The target is an HSP20-like chaperone from Rhizophagus, and the sequence shown may be only one domain of it.

Target sequence: MNFDDSFRRMRRTFDDFFNDRCYRKPAIDVYNKSDEYVLHADVPGIQKSDVNVELVGDNNLVIEGEFKPYKGFDRNNLLVNERDCGKFRREIFLSCDLQVDKMSAVIENGILEVRLPKAQRTSSTGRKIEIN

Starting binder, a minibinder of 83 residues: MLALLERMLRAMGRESRRRMRLIPPGDEAALERIYYAVGRAARGMLDFFLRNGLMSEAEFERIFSRLMPDVDYSEAMRIYANN

Computed backbone of the complex, before any changes:
């Protein structure tokens, strides 16, 4: 790599630092309803194929993906850069048992909605503990 | 090239402080992402200066630490390298 190429590479990395907004992404609300959790995440321009929603260890909801330039526009002529960009990952712990098979996720109007029905808890049959 | 490095590090320092004020107190994930972004930029600058024989890593770290007091050099470089 010659001097000009190494300088260009270094400059791009420096400019990318000032354009990175991923330290706070995406903005998320979680509703703890009696029968379900409902999560809303702001994901403008994200398609289903650009986001992964996964329940890890039965109780950790993971949302990860990448904000990409709209229509694949490159950064060469980018004059103002305030839109979200880059990879994101959020982990959210949900304390109730969940019906994983009935989990659903929909993106509409730039909002990801994840619904996680809580498990129908038949309480363990009450057991009298014998005192000896 | 030193003057350029110093201008770049001062600008990064100001921006890093601005970002740290914007995250909720105790948000470790957000803080880690700030460190990651700093580490990535610092690695790129270091690689340029090393590749072109312009300074040693020890000298780079010294200048970084002076101009970026809110971000520990070793921690930022470690966080970037591990992600």
């Amino acid at each position: 790599m010659n001097f000009d190429d190494s300088f260009r590479r270094m400059r791009r990395t420096f400019d990318d630092f000032f354009n990175d907004r991923c330290y706070r992404k995406p903005a998320i609300d979680v509703y703890n309803k009696s029968d379900e959790y409902v999560l809303h995440a702001d994901v403008p321009g994200i398609q289903k194929s650009d986001v992964n929603v996964e329940l890890v260890g039965d109780n950790n909801l993971v949302i990860e993906g990448e904000f990409k330039p709209y229509k694949g526009f490159d950064r060469n002529n980018l004059l103002v850069n305030e839109r979200d960009c880059g990879k994101f990952r959020r982990e959210i712990f949900l304390s109730c048992d969940l019906q994983v098979d009935k989990m659903s996720a929909v993106i509409e109007n730039g909002i990801l909605e994840v619904r996680l029905p809580k498990a129908q808890r038949t309480s363990s049959t009450g057991r009298k503990i014998e005192i000896n | 090239m030193l003057a350029l490095l110093e201008r770049m590090l001062r600008a990064m320092g100001r921006e890093s402080r601005r970002r740290m004020r914007l995250i909720p107190p105790g948000d470790e994930a957000a803080l880690e992402r700030i460190y990651y972004a700093v580490g990535r930029a610092a690695r790129g600058m270091l690689d340029f200066f090393l590749r072109n024989g312009l300074m040693s890593e020890a000298e780079f770290e010294r200048i970084f630490s002076r101009l970026m007091p809110d971000v520990d050099y070793s921690e930022a470089m470690r966080i970037y390298a591990n992600n």

Every structure and every binding outcome described here is computed, not measured in a laboratory.

Can you tell me, please, whether binding to the target gets worse or better with the L4->V, M8->Y, R19->N variant? All three swaps sit on the binder's first helix. In the parent sequence, which is always the best design so far, L4 rests on the target's F7, and M8 covers the target's M10 and F14. R19 lies against the target's F17 and Y23, and its side chain hydrogen-bonds to the backbone of F17.

Prediction: Worse, most likely, and by a wide margin. The model doesn't settle on a trustworthy docked arrangement, so there are no new contacts to describe. Asparagine is shorter than arginine and carries no charge, which may cost something at position 19, but with three swaps made together the blame can't be assigned. The parent sequence stays as it was.

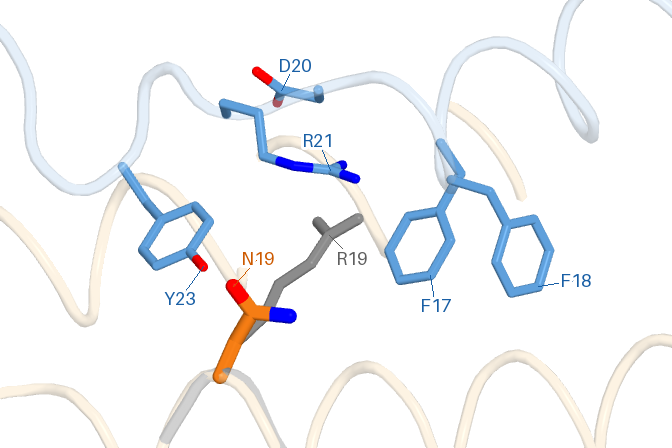
Close-up of R19->N, old side chain gray and new one orange, laid onto the earlier design's pose, with target residues F17, F18, D20, R21 and Y23 in blue. The close-ups each come from a single predicted structure, whose polar contacts are dashed; the discussion ignores those that don't recur across predictions.

Is A37->N likely to make the binder stickier toward the target? A37 is on the binder's second helix, where its small side chain sits against the target's F17.

Prediction: No, likely unchanged. N37 still touches F17 and adds a hydrogen bond to the target's D20. A polar side chain suits an acidic neighbor, but the extra bond doesn't seem to add much by itself. The swap isn't carried forward here.

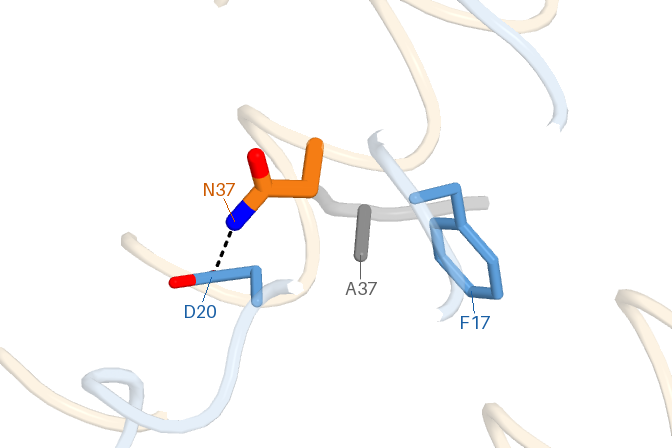
Close-up of A37->N with target residues F17 and D20.

Say we engineered A11->F, R19->F and R51->Y into the binder. Gain, loss, or no real change in binding? A11, on the first helix, touches the target's F18. R19 has the F17 and Y23 contacts already described. R51, on the second helix, lies on the target's M1 and hydrogen-bonds to its backbone.

Prediction: Loss, and a large one. Again the model finds no docked arrangement it can trust. Two arginines give up their charge and a small alanine becomes bulky, so either change could plausibly hurt, but the variant can't separate them. The parent sequence is kept.

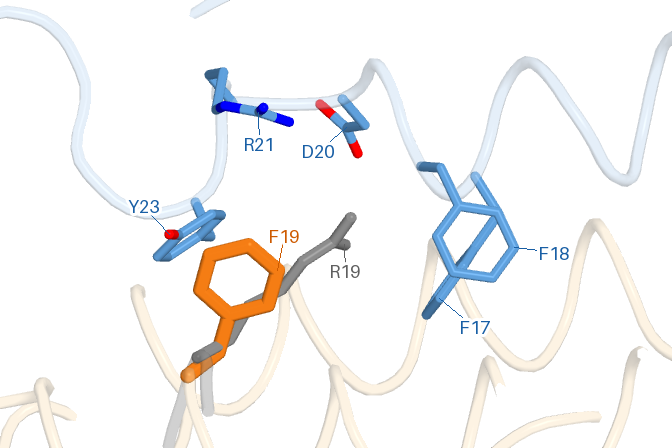
Close-up of R19->F, laid onto the earlier design's pose, with target residues F17, F18, D20, R21 and Y23.

Can you tell me, please, whether binding gets worse or better with the M12->H variant? M12 is on the first helix, in contact with three of the target's phenylalanines: F14, F17 and F18.

Prediction: Worse, most likely. The docked arrangement is too uncertain to say what H12 touches. A likely reason is polarity, since histidine is a poorer match than methionine for a greasy, aromatic surface. The parent sequence keeps M12.

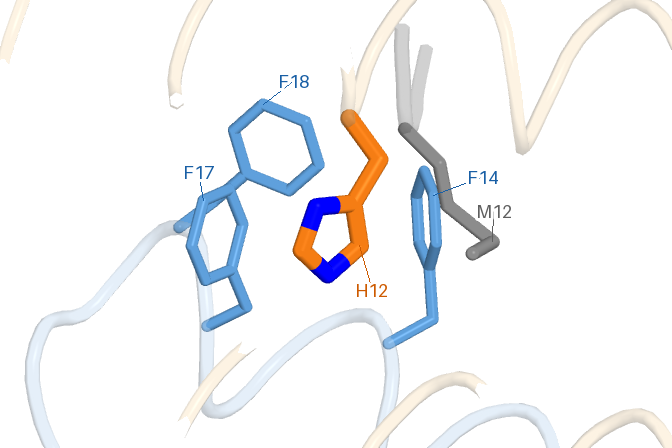
Close-up of M12->H with target residues F14, F17 and F18.

Is M45->I likely to make the binder stickier toward the target? M45 is on the second helix and touches the target's M10 and F14.

Prediction: Yes, likely stickier. Oddly, the visible contacts shrink: I45 keeps M10 but loses F14, and R19 lets go of Y23 as the whole pose shifts. The contacts therefore don't explain the gain. I45 is carried forward into the parent sequence.

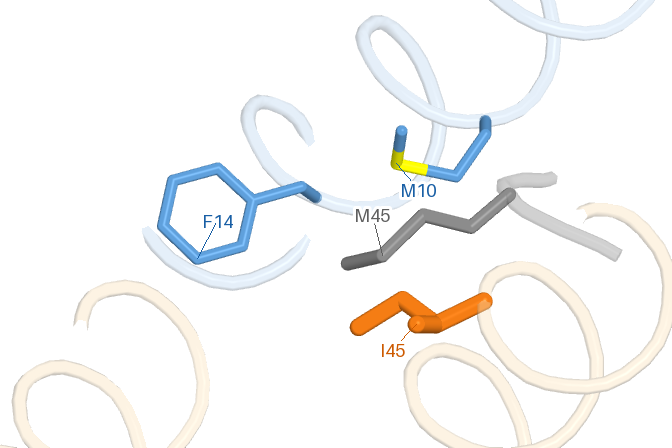
Close-up of M45->I with target residues M10 and F14.

Say we engineered R51->Q into the binder. Gain, loss, or no real change in binding? In the updated parent sequence, R51 near the end of the second helix still lies against the target's M1.

Prediction: No real change. The side chain of Q51 hydrogen-bonds to the backbone of M1 in place of the old packing. The pose shifts a little, and R19 and I34 of the binder both come to rest on the target's Y23. One modest contact seems to stand in for another, and R51 stays.

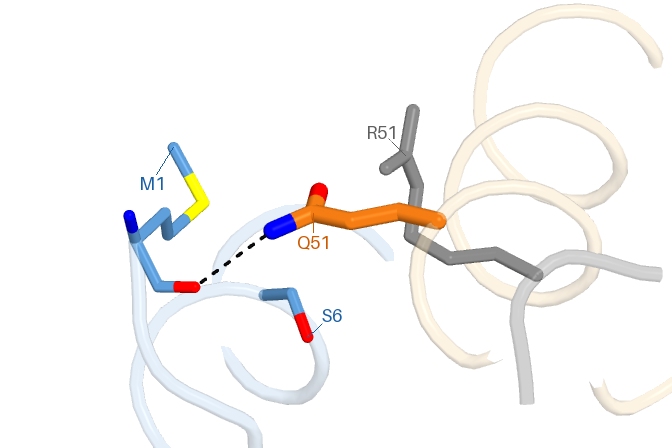
Close-up of R51->Q with target residues M1 and S6.

Can you tell me, please, whether binding gets worse or better with the R18->W variant? R18 is on the first helix and has no lasting contact with the target.

Prediction: Better, most likely, and by a wide margin. W18 now covers the target's Y23, F88 and R89. The pose also moves, and the binder's R7 gains contact with F93 and hydrogen bonds to N60 and to the backbone of L94. The likely reason is that a large aromatic side chain finds a surface the arginine wasn't using. W18 joins I45 in the parent sequence.

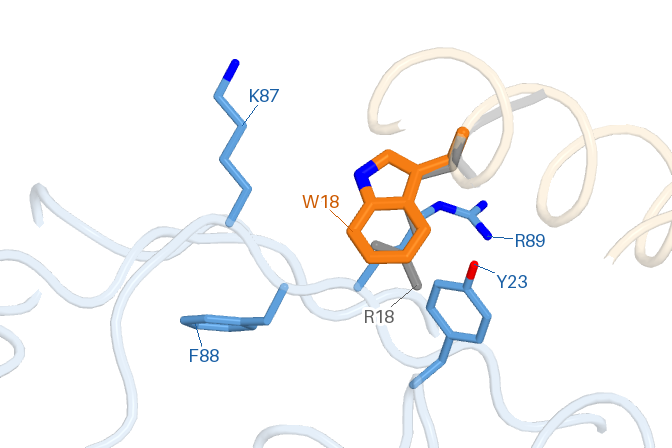
Close-up of R18->W, the old binder laid onto the new pose, with target residues Y23, K87, F88 and R89.

Is E15->D likely to make the binder stickier toward the target? E15, on the first helix, touches the target's F17 and F18 and forms a salt bridge with the target's R89.

Prediction: No, likely much less sticky. D15 keeps both phenylalanines, but its salt bridge moves to the target's R24. Elsewhere, R7 loses its hydrogen bonds to N60 and L94, and the binder's M1 leaves the target's F7. Aspartate has the same charge on a shorter side chain, so the reach to R89 probably matters. E15 stays.

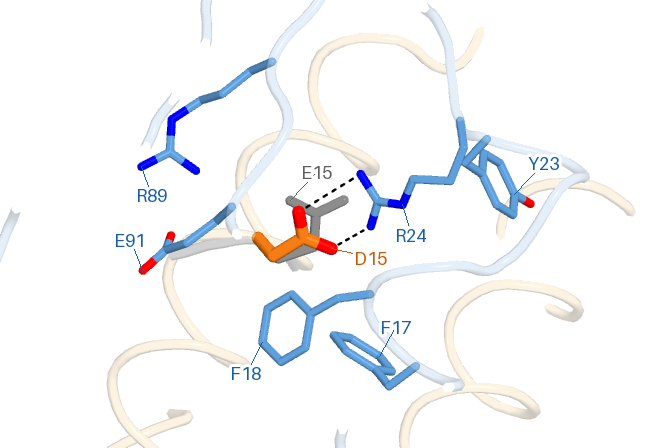
Close-up of E15->D with target residues F17, F18, Y23, R24, R89 and E91.

Say we engineered E15->G into the binder. Gain, loss, or no real change in binding? The starting point is the same glutamate, with its two phenylalanine contacts and its salt bridge to R89.

Prediction: Loss, again a large one. G15 only grazes the target's F17 and E91. New contacts do appear, including a salt bridge between the binder's R40 and the target's D16, yet they don't make up the difference. With no side chain, glycine can offer neither the charge nor the packing, which is probably the heart of it. E15 is kept once more.

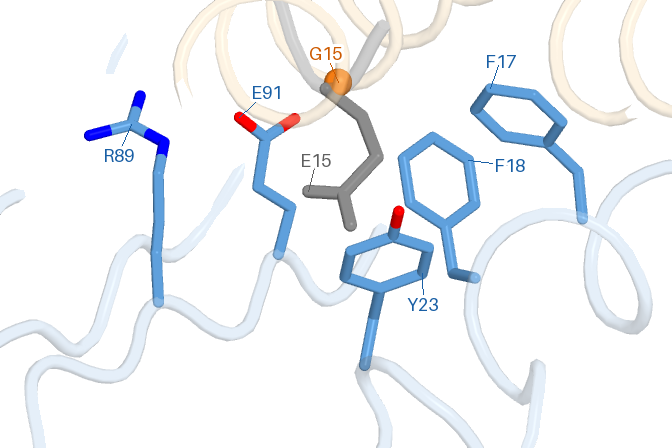
Close-up of E15->G with target residues F17, F18, Y23, R89 and E91.

Can you tell me, please, whether binding gets worse or better with the R7->H variant? R7 is on the first helix, where it touches the target's F93 and hydrogen-bonds to N60 and to the backbone of L94.

Prediction: Worse, most likely, and far so. H7 holds nothing on the target, and the pose shifts. The binder's R14 also gives up its contact with V56 and its salt bridge with E91, while R33 and Y36 gain contact with Y23. Histidine is shorter than arginine and often uncharged, so it probably can't replace R7's reach and charge. The parent sequence keeps R7.

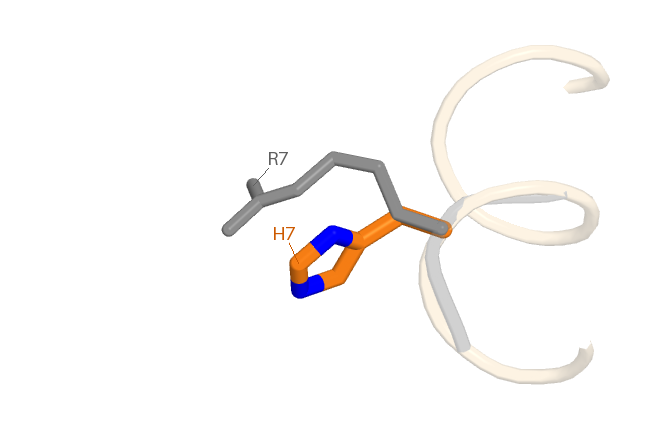
Close-up of R7->H, the old binder laid onto the new pose, where no target residue is close enough to be drawn.

Is R19->K likely to make the binder stickier toward the target? R19 here touches the target's F17 and Y23, and its side chain hydrogen-bonds to the backbone of F17.

Prediction: No, likely less sticky. K19 stays on Y23 and gains a salt bridge with the target's D20, but both links to F17 disappear. Positive charge alone apparently isn't enough here, and arginine's larger, flatter end group may be what's missed. R19 remains.

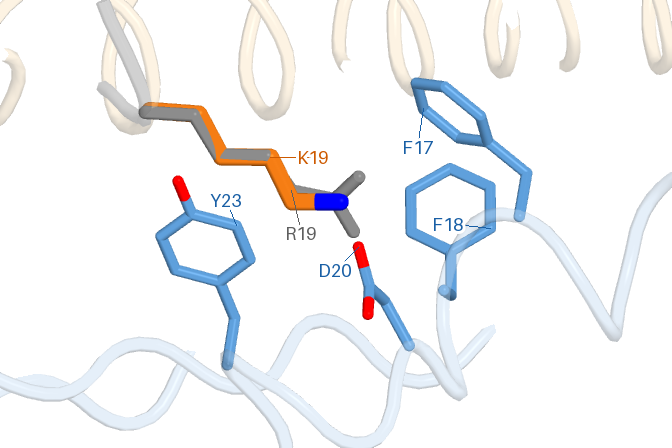
Close-up of R19->K with target residues F17, F18, D20 and Y23.

Say we engineered F48->M into the binder. Gain, loss, or no real change in binding? F48 is on the second helix, nestled among the target's F3, S6, F7 and M10.

Prediction: Loss, and a large one. M48 keeps S6, F7 and M10 but loses F3. Far from the swap, R7 loses all its contacts with N60, F93 and L94, while R40 gains a salt bridge with D16. Methionine is greasy too, so the likely cost is the aromatic ring beside the target's own phenylalanines. F48 stays.

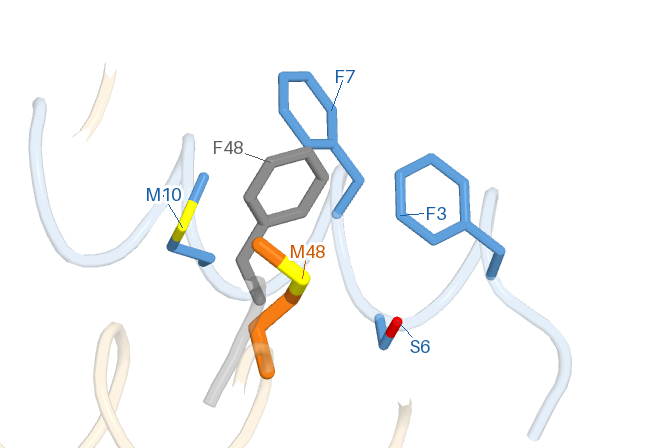
Close-up of F48->M with target residues F3, S6, F7 and M10.

Can you tell me, please, whether binding gets worse or better with the S16->T, E32->R, A37->N variant? S16, on the first helix, only brushes the target's F17. E32, on the second, has no lasting contact. A37, also on the second, sits against F17.

Prediction: Better, most likely. T16 still only brushes F17, and R32 still holds nothing. N37 keeps F17 and hydrogen-bonds to D20, as it does when tried alone. Elsewhere, R33 gains a salt bridge with D20, and R7 gains contact with D58, including a hydrogen bond to its backbone. Because A37->N alone made no real difference in an earlier parent, the gain can't simply be credited to it, and the other two swaps aren't isolated. All three are carried forward.

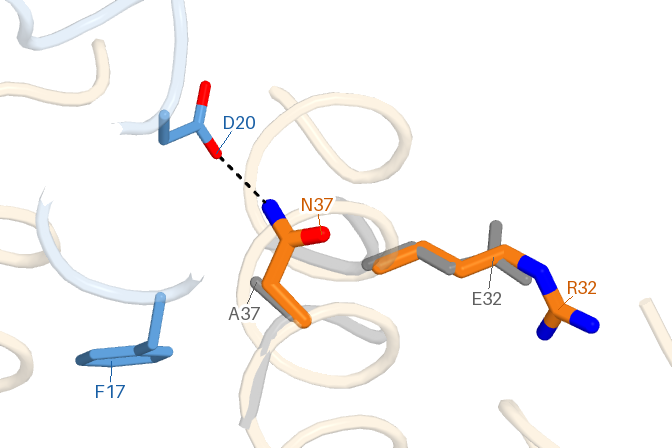
Close-up of A37->N and E32->R with target residues F17 and D20.

Is N52->D likely to make the binder stickier toward the target? N52, near the end of the second helix, touches the target's F3 and hydrogen-bonds to S6.

Prediction: No, likely unchanged. D52 keeps F3 but loses the bond to S6. That bond is probably worth little at this spot. The parent sequence keeps N52.

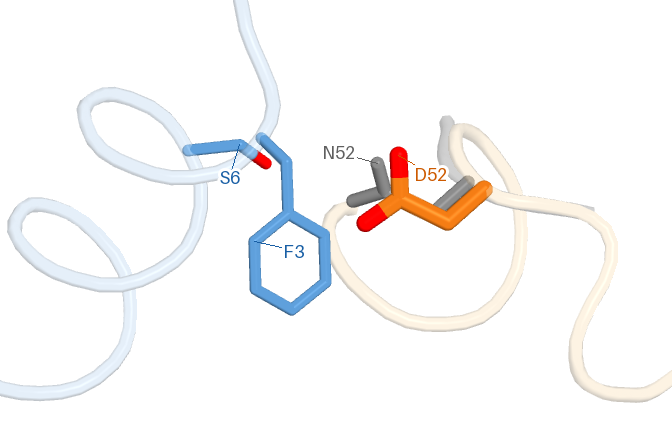
Close-up of N52->D with target residues F3 and S6.

Say we engineered R33->Q into the binder. Gain, loss, or no real change in binding? R33, on the second helix, makes a salt bridge with the target's D20 and touches C22.

Prediction: Loss, and a large one. Q33 holds nothing on the target, and R7 loses its contacts with D58 as well. Glutamine is neutral, so it can't form a salt bridge with D20, and that is the likeliest cost. R33 stays.

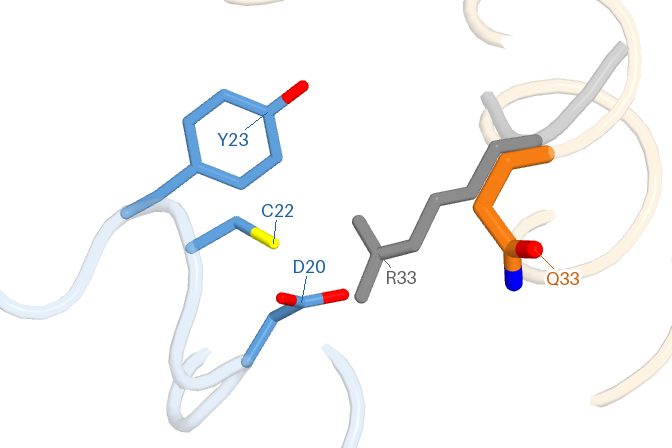
Close-up of R33->Q with target residues D20, C22 and Y23.

Can you tell me, please, whether binding gets worse or better with the R7->A variant? In the current parent sequence, R7 touches the target's D58 and F93 and hydrogen-bonds to N60 and to the backbones of D58 and L94.

Prediction: Worse, most likely. A7 reaches none of them. Nearby, the binder's M8 leaves F93 and L22 leaves K87. Alanine is too small to span the distance and has no charge or polar group to offer, which fits the loss. R7 is kept.

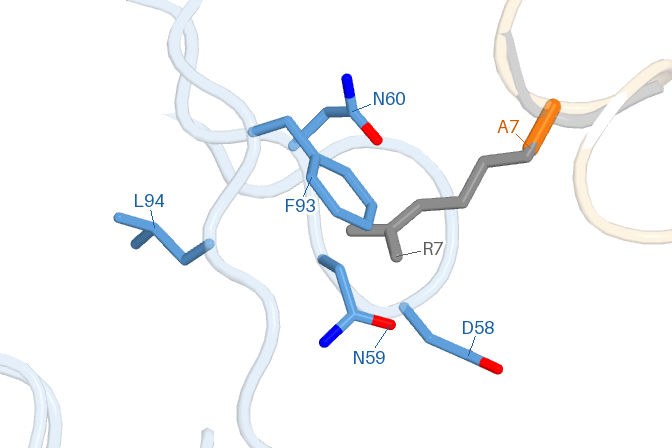
Close-up of R7->A with target residues D58, N59, N60, F93 and L94.

Is M12->Y likely to make the binder stickier toward the target? M12 still touches the target's F14, F17 and F18, the same trio as before.

Prediction: No, likely much less sticky. The model has no docked arrangement it can stand behind, so Y12's contacts are unknown. Tyrosine is aromatic, but it is also bulkier and more rigid than methionine and carries a polar group, any of which might spoil the fit. M12 stays.

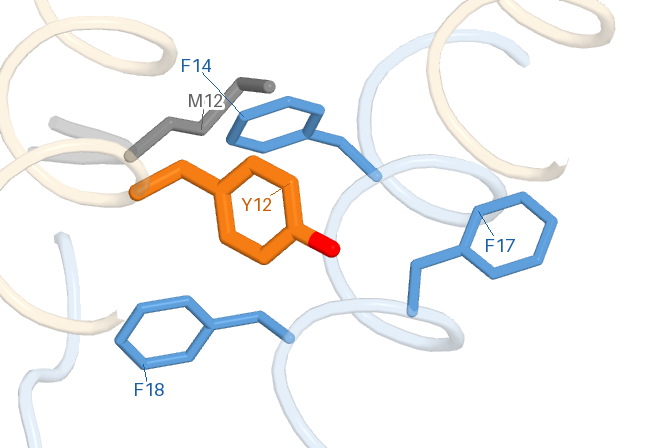
Close-up of M12->Y with target residues F14, F17 and F18.

Say we engineered R14->S, R33->Y and G44->W into the binder. Gain, loss, or no real change in binding? R14, on the first helix, touches the target's V56 and pairs with E91, though it also sits near the like-charged R89. R33 has its salt bridge with D20 and its contact with C22. G44, on the second helix, just grazes M10 and T13.

Prediction: Loss, and a large one. S14 holds nothing. Y33 does well on paper, with a hydrogen bond to D20 and contacts with D20, C22 and Y23, and W44 lies on the target's R9 and T13. Still, L4 leaves F93 and R7 leaves D58. Two salt bridges vanish, a plausible cost, but the three swaps can't be told apart. None is kept.

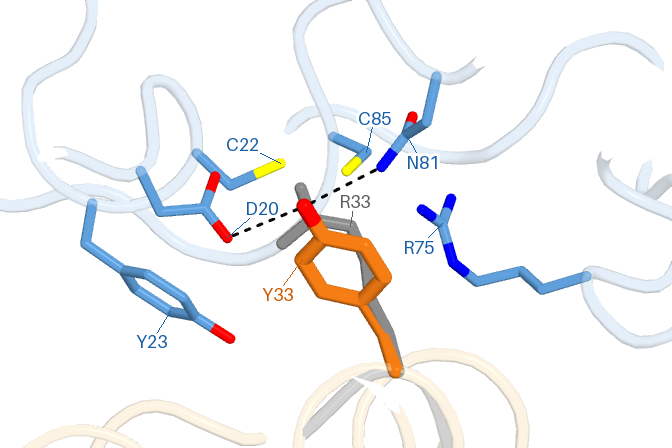
Close-up of R33->Y, the old binder laid onto the new pose, with target residues including D20, C22 and Y23.

Can you tell me, please, whether binding gets worse or better with the A41->L variant? A41 is on the second helix, its small side chain against the target's F17.

Prediction: Worse, most likely, and by a wide margin. L41 actually touches more, reaching T13 and F14 as well as F17. Meanwhile R7 loses D58 and its bond to N60. Perhaps the larger side chain crowds a close approach between the helices and disturbs the fit elsewhere. A41 stays.

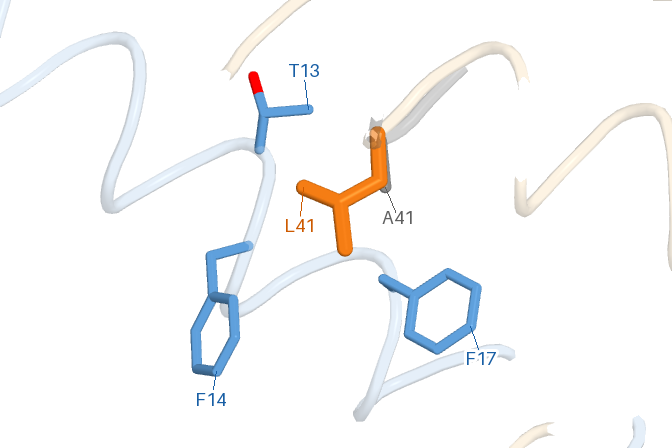
Close-up of A41->L with target residues T13, F14 and F17.

The best design overall is therefore the parent sequence carrying S16->T, R18->W, E32->R, A37->N and M45->I, predicted to bind far better than the starting binder.

Final binder: MLALLERMLRAMGRETRWRMRLIPPGDEAALRRIYYNVGRAARGILDFFLRNGLMSEAEFERIFSRLMPDVDYSEAMRIYANN

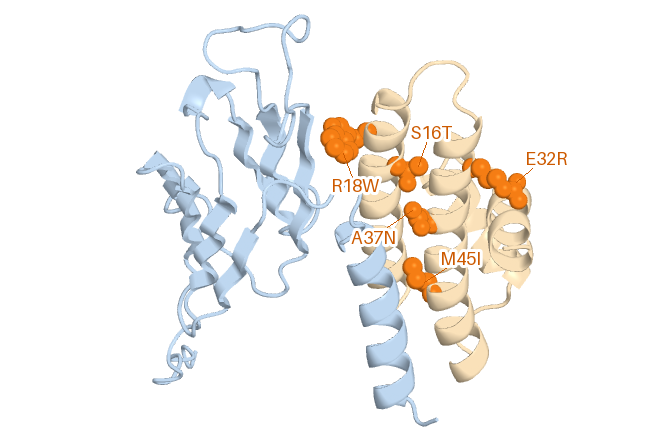
The whole final complex, target pale blue and binder pale orange, with the side chains that differ from the start shown as orange spheres.

What does this target want from a binder? The predictions favor two helices that cover its phenylalanine-rich surface with greasy side chains of the right size, with well-placed charges around them. On the first helix, M12 suits F14, F17 and F18, and both histidine and tyrosine look worse there. W18 is the clearest single gain, an aromatic side chain over Y23, F88 and R89. On the second helix, F48 is favored over methionine, isoleucine over methionine at 45, and small A41 over leucine.

The charged positions look just as demanding. R7 is favored over histidine and alanine, E15 over aspartate and glycine, and R33 over glutamine. At 19, arginine beats lysine; asparagine and phenylalanine appear there only in losing variants with other swaps, so their own effect is unknown. The same doubt covers tyrosine at 33 and serine at 14.

Other positions look more forgiving. Glutamine at 51, aspartate at 52 and, on its own, asparagine at 37 change little. The predictions advise against trimming the long charged side chains, putting polar groups against the phenylalanines, or adding bulk where the helix sits close. They also warn against judging by local contacts alone: A41->L gains neighbors and still loses, while M45->I sheds one and improves. Several losing variants also weaken R7's hold at a distance, so that corner is worth checking after any swap, though whether its loss is cause or symptom remains open.